# Designing a minibinder for RaiA

The target is the ribosome-associated translation inhibitor RaiA from the Patescibacteria group.

Target sequence: MEIKYFVQNFILDDKSKKFLEEKIKKLERFSDKIWEAKVDVSYNPDRIKEQIFRLEINLRMPNKILRGVIRAANLQTAIDQVEQKLKRQLRKYKGFGQTKKRLTQKIIRKIKRKI

Starting binder sequence: NDENVLEFSMNRLKDKDGNPYLRFTAKKGDKELTLSVGKDGKLSEDTYERIKEFFERFGVSESDFREFLERMREQMRDVFGGAYDDFFDRALQ

Predicted complex (target, then binder):
């Protein structure tokens, strides 16, 4: 999986990158089909305190991009909240894939019986 | 310093006289490109070639190269208005 960072008016230190990468790695537990994570971090001190950080993560998957956007007062809060948001979306995507796989297996068995 | 990690960053800074300038950084692995642009600086053909060479040498896709240039344009417009539009019009054609 490739990781791309886009950082505006903020210094994204190695500790924060490691924390982000650990969270993104945990998301791979729900799907091994994540090709790319695009991470947008921006700092805007002119916004209200609760929104000075904007974190957007886009997960590129087959036929879909899953997107999470959070505004928060600090980066760690934004990371935790965006992870939960993406985790919920990944569970939904995995459940759809499992249903499709089961249906495909049913169809294959039905065809084999006719032969 | 992971080869699968690409980082673009930009910072709005001020010089000793309080004049705004922008610093753009592109990183992949242990390789880095840094550009600083102020109000009286010019983005030249040499600057474009430096950016292009970085992306080609380190295997960055054309879509990532274009996205970097588009994000640069947005930040340059926010700080300097249209002063650098000619550079980006040529670079993004």
């Amino acid at each position: 999986m490739e990781i791309k960072y886009f950082v505006q008016n903020f210094i994204l230190d190695d500790k924060s990158k490691k924390f982000l990468e650990e969270k993104i790695k945990k998301l791979e537990r729900f799907s091994d089909k994540i090709w790319e994570a695009k991470v947008d971090v921006s700092y805007n001190p002119d916004r209200i305190k609760e929104q000075i950080f904007r974190l957007e993560i886009n997960l590129r998957m087959p036929n879909k991009i899953l997107r999470g956007v959070i505004r928060a007062a600090n980066l760690q809060t934004a990371i935790d909240q965006v992870e939960q948001k993406l985790k919920r979306q990944l569970r939904k995507y995995k459940g759809f894939g499992q249903t499709k796989k089961r249906l495909t297996q049913k169809i294959i068995r039905k065809i084999k019986r006719k032969i | 310093n992971d080869e699968n990690v690409l980082e673009f960053s930009m910072n709005r800074l001020k010089d000793k006289d309080g004049n705004p300038y922008l610093r753009f950084t592109a990183k992949k692995g242990d390789k880095e490109l840094t550009l600083s642009v102020g109000k009286d600086g010019k983005l030249s053909e040499d600057t474009y070639e430096r950016i292009k060479e970085f992306f080609e040498r380190f295997g960055v896709s054309e879509s990532d190269f274009r996205e970097f240039l588009e994000r640069m344009r947005e930040q340059m417009r926010d700080v300097f208005g249209g002063a650098y539009d000619d550079f980006f019009d040529r670079a993004l054609q």

All structures and binding outcomes here are computed predictions, not measurements.

## Candidate 1: Ser9 to Thr

Changing Ser9 to Thr in the binder's first strand is predicted to be harmless. Serine only grazes target Val7, while threonine's extra methyl group packs against it, apparently too small an addition to matter. The starting design remains the parent.

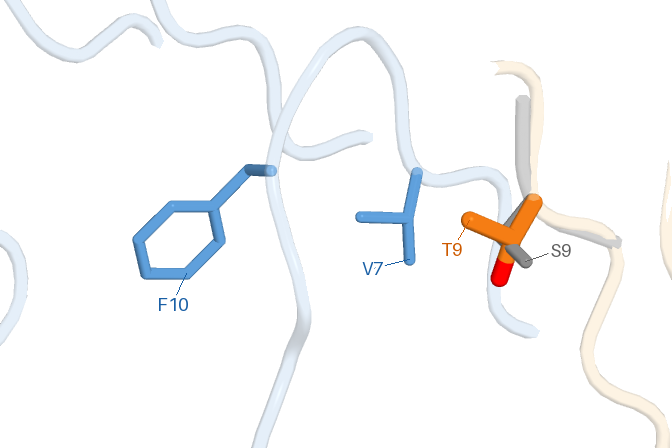
Binder Ser9 to Thr near target Val7 and Phe10, with the old side chain gray, the new one orange and target residues blue. Here and below, any dashes link polar atoms that lie close in one sampled model; the text follows the consensus of the predictions, so the two can differ.

## Candidate 2: Met10 to Val

With Met10 to Val, next along the strand, predicted affinity holds steady. Valine keeps the backbone hydrogen bonds to target Val7 and Asn9 and adds packing on Gln8. Binder Glu7 also gains contact with target Val7, but binder Asn4 and Asn11 lose hydrogen bonds, so the effects may cancel. The parent stays.

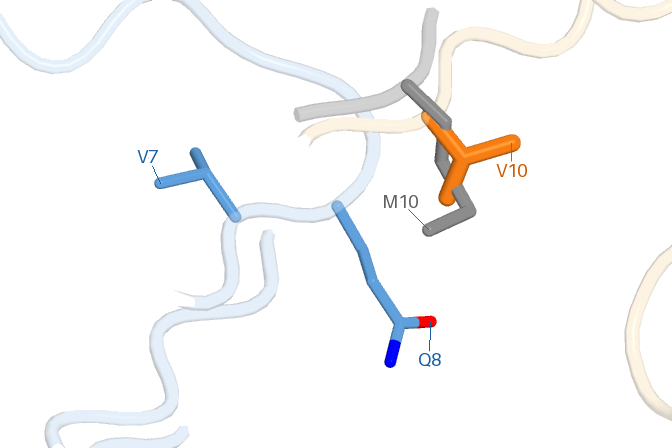
Binder Met10 to Val beside target Val7 and Gln8.

## Candidate 3: Glu7 to Lys and Met10 to Ile

Together, Glu7 to Lys and Met10 to Ile bring a large predicted loss. Lysine still rests on target Tyr5, but its positive charge cannot sustain glutamate's salt bridge with target Lys17. Isoleucine keeps the backbone bond to target Val7 and loses that to Asn9. Either strand change could be responsible, and both are dropped.

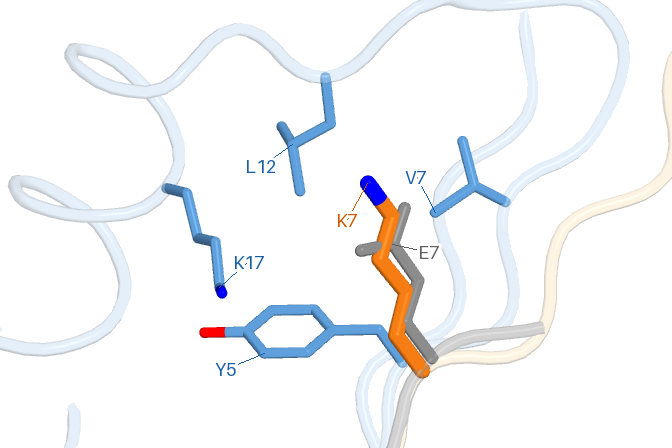
Binder Glu7 to Lys with target Tyr5, Val7, Leu12 and Lys17.

## Candidate 4: Leu6 to Ala

Leu6 to Ala leaves the binder level with the parent by the score, and is not kept. Alanine gives up packing on target Lys4 but retains the backbone hydrogen bonds to Ile3 and Tyr5. This strand position seems to contribute mainly through its backbone.

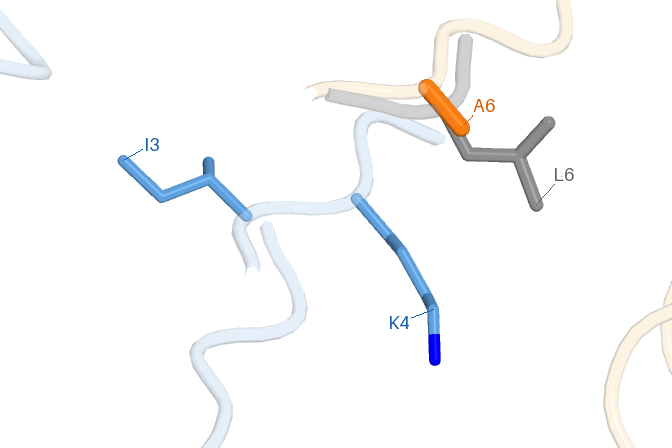
Binder Leu6 to Ala beside target Ile3 and Lys4.

## Candidate 5: Glu67 to Val

Glu67 to Val, in the binder's second helix, is predicted to be harmful. Glutamate both packs on target Phe6 and forms a salt bridge with Lys38, whereas valine can only pack. Binder Asp64 takes up the bridge to Lys38, seemingly without making up the difference. The parent keeps Glu67.

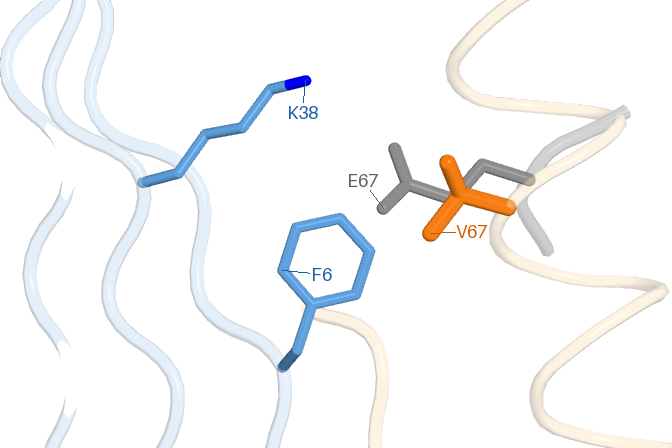
Binder Glu67 to Val near target Phe6 and Lys38.

## Candidate 6: Arg71 to Asp

Predicted affinity falls sharply with Arg71 to Asp, one helical turn further on. Arginine lies against target Phe6 and pairs with Asp40. Aspartate does neither and puts a negative charge near Asp40, where repulsion is likely. The binder shifts, and its Asp64 and Glu67 lose their packing on target Lys4 and Phe6, respectively. The change is discarded.

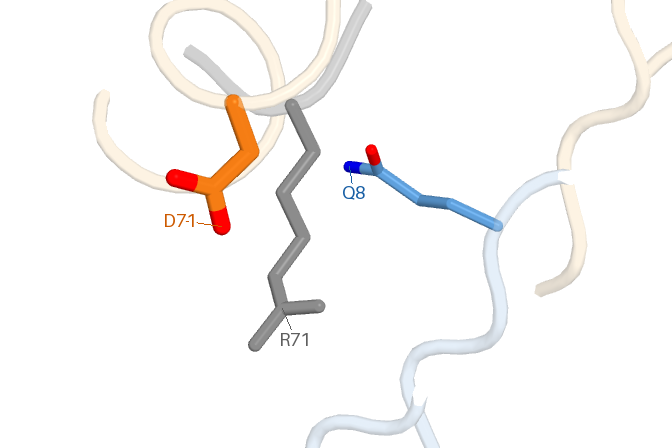
Binder Arg71 to Asp near target Gln8, with the old binder laid onto the new pose.

## Candidate 7: Glu67 to Leu

The candidate with Glu67 to Leu is inferior by the score, so the parent stands. Like valine, leucine packs on target Phe6 but cannot pair with Lys38, suggesting that the charge matters here.

The pose also moves. Binder Asp64 picks up target Phe6 and Lys38, binder Arg71 trades Phe6 for Gln8, and binder Asn11 and Arg12 lose their hydrogen bonds to the target.

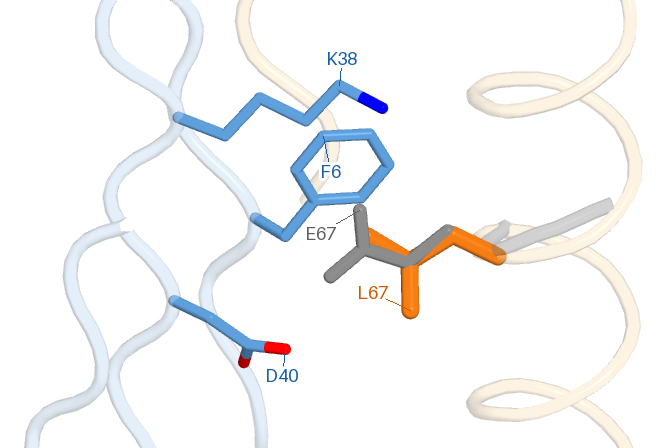
Binder Glu67 to Leu with target Phe6, Lys38 and Asp40, the old binder overlaid on the new pose.

## Candidate 8: Val5 to Met and Asp64 to Glu

Pairing Val5 to Met in the first strand with Asp64 to Glu in the second helix gives a large predicted loss. Methionine keeps valine's packing on target Tyr5 and reaches Glu21. The longer glutamate preserves the packing and salt bridge with target Lys4 but approaches Glu36, and binder Asp2 now lies near target Glu21. These like charges may repel, though neither change can be blamed individually. Neither is kept.

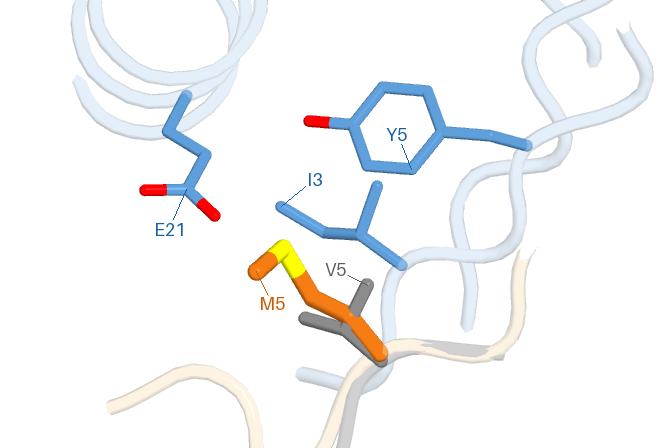
Binder Val5 to Met among target Ile3, Tyr5 and Glu21.

## Candidate 9: Asn11 to Leu

Asn11 to Leu, toward the end of the first strand, yields a predicted gain. Asparagine forms a hydrogen bond to the backbone of target Phe10, while leucine packs against both Asn9 and Phe10. Covering this loop with a nonpolar side chain is probably worth more than a bond that water can also supply. This candidate becomes the parent.

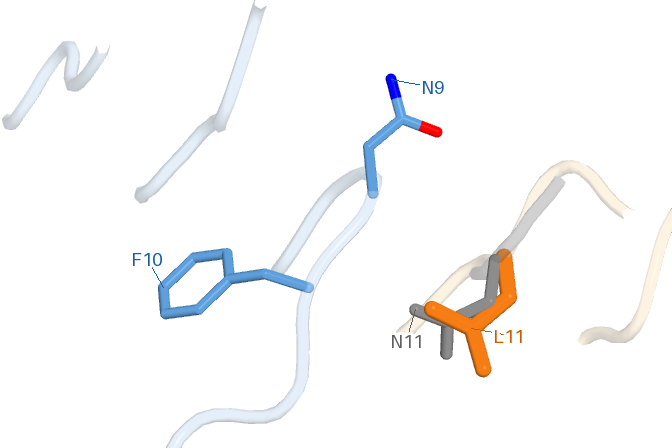
Binder Asn11 to Leu beside target Asn9 and Phe10.

## Candidate 10: Leu11 to Phe and Glu67 to Ile

When Leu11 to Phe accompanies Glu67 to Ile, predicted affinity falls steeply. Phenylalanine extends the loop packing to target Ile11, while isoleucine touches target Phe6 but forfeits the Lys38 salt bridge. Elsewhere, binder Glu7 gains packing on target Val7, and binder Asn4 loses its backbone bond to target Ile3. The result fits the earlier losses at position 67, but phenylalanine's share is unknown. Both changes are dropped.

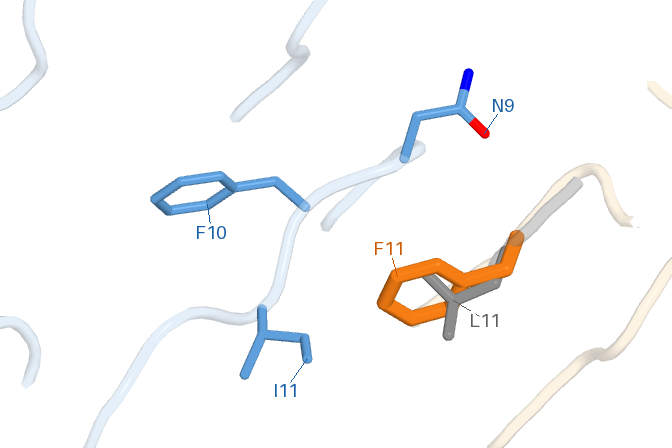
Binder Leu11 to Phe with target Asn9, Phe10 and Ile11.

## Candidate 11: Ser9 to Thr

On the parent carrying Leu11, Ser9 to Thr makes no appreciable difference by the score. Serine already packs on target Val7 in this model, and threonine simply does the same. Ser9 stays.

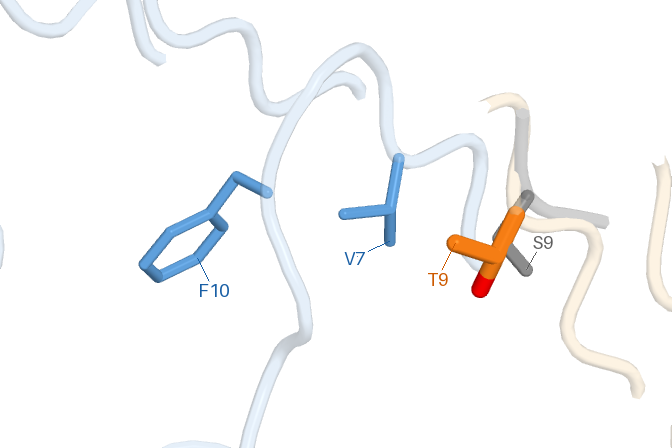
Binder Ser9 to Thr near target Val7 and Phe10.

## Candidate 12: Leu6 to Met and Met10 to Phe

Combining Leu6 to Met with Met10 to Phe produces a candidate that is superior by the score. Both strand positions keep their backbone hydrogen bonds. Met6 packs on target Lys4, which leucine no longer does in the parent, and binder Phe10 adds packing on target Phe6. Contact between aromatic rings is a plausible source of the gain, but this comparison cannot separate the changes. Both pass into the new parent.

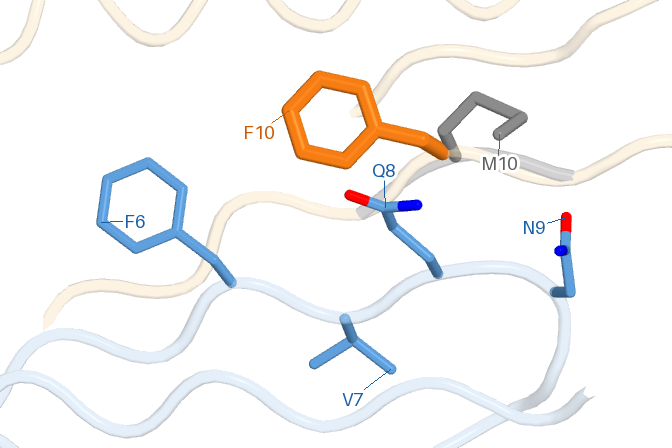
Binder Met10 to Phe with target Phe6, Val7, Gln8 and Asn9.

## Candidate 13: Arg12 to Ser and Arg71 to His

Arg12 to Ser with Arg71 to His is predicted to be very harmful. At strand position 12, either residue merely brushes target Asn9. In the helix, histidine still packs on target Phe6 but offers Asp40 a hydrogen bond in place of a salt bridge. Since histidine is mostly uncharged, weaker attraction is a likely cause, although the serine's effect is not isolated. The parent retains both arginines.

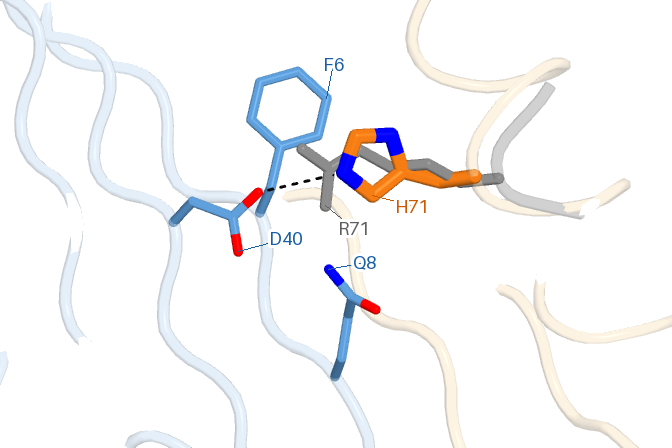
Binder Arg71 to His near target Phe6, Gln8 and Asp40.

## Candidate 14: Ala26 to Leu

A predicted loss follows Ala26 to Leu in the binder's second strand. Neither residue has lasting contact with the target, so the effect is presumably indirect. Binder Phe10 loses its packing on target Phe6, although binder Glu7, Arg12 and Gln75 gain contacts with target Val7, Asn9 and Gln8, respectively. The bulkier leucine may disturb the binder's own packing, and it is not adopted.

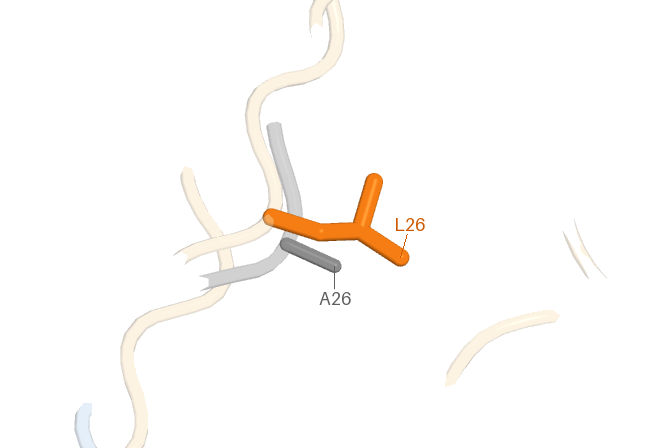
Binder Ala26 to Leu, with no target residue close enough to draw.

## Candidate 15: Met6 to Ala

Predicted affinity is essentially unchanged by Met6 to Ala. Once again, packing on target Lys4 disappears while the backbone bonds to Ile3 and Tyr5 survive. This suggests that binder Phe10 supplies most of the gain in candidate 12. The parent keeps Met6.

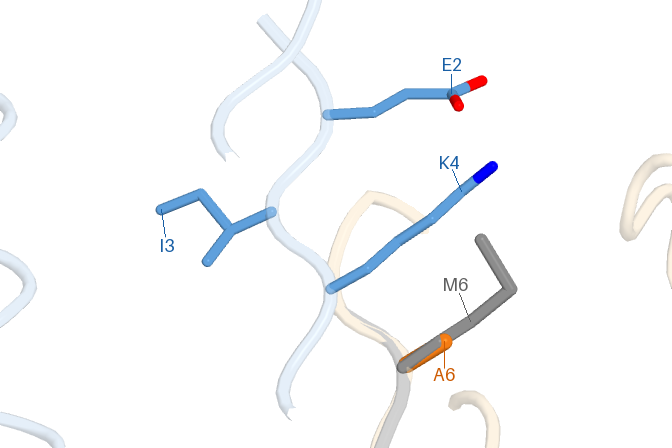
Binder Met6 to Ala beside target Glu2, Ile3 and Lys4.

## Candidate 16: Phe58 to Ala

Phe58 to Ala, in the binder's first helix, is predicted to be harmless. Neither side chain makes steady contact with the target, consistent with the lack of effect. The parent is retained.

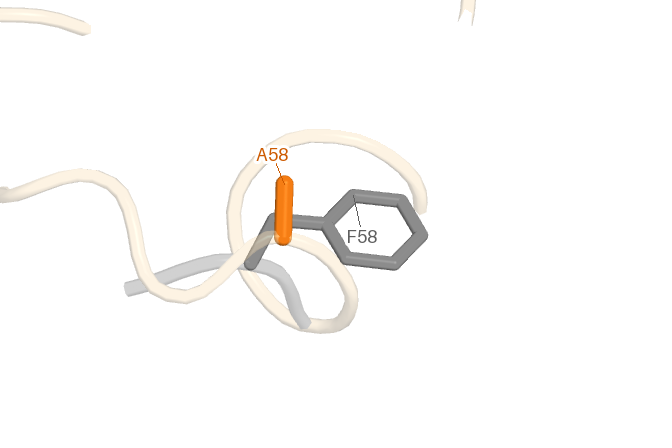
Binder Phe58 to Ala, with no target residue near enough to show.

## The final design

Candidate 12 is the best overall, carrying Leu6 to Met, Met10 to Phe and Asn11 to Leu. It is far superior to the starting design by the score, and its interface is predicted with confidence.

Final binder sequence: NDENVMEFSFLRLKDKDGNPYLRFTAKKGDKELTLSVGKDGKLSEDTYERIKEFFERFGVSESDFREFLERMREQMRDVFGGAYDDFFDRALQ

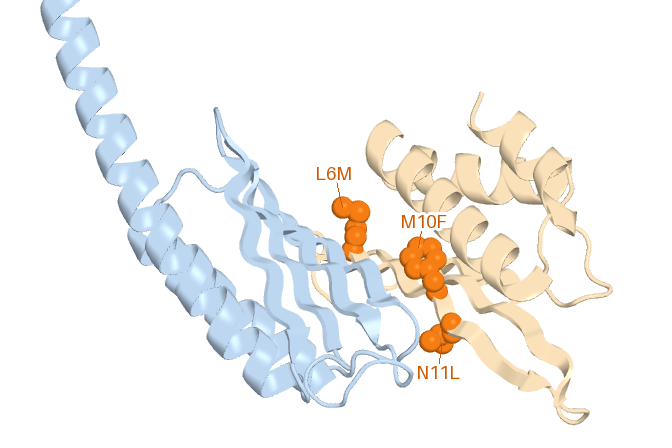
The whole final complex, with the target pale blue, the binder pale orange and side chains that differ from the start as orange spheres.

## What the target asks of a binder

The predictions favor a strand whose backbone, at binder positions 4, 6, 8 and 10, pairs with target Ile3, Tyr5, Val7 and Asn9. Along it, they favor leucine at 11 against the target's Asn9 to Ile11 loop, and probably an aromatic ring at 10, joining binder Phe8 on target Phe6. Binder Val5 and Glu7 cover target Tyr5, with Glu7 also pairing with Lys17, though neither is tested alone. Position 6 tolerates alanine, and position 9 accepts serine or threonine.

On the second helix, the predictions favor complementary charges: Asp64 facing target Lys4, Glu67 facing Lys38 and Arg71 facing Asp40. The evidence is clearest for the last two, whose long side chains also pack on target Phe6. The predictions argue against nonpolar replacements at 67, an acid at 71, extra bulk at 26 and, more tentatively, bringing acidic groups closer to target Glu21 or Glu36.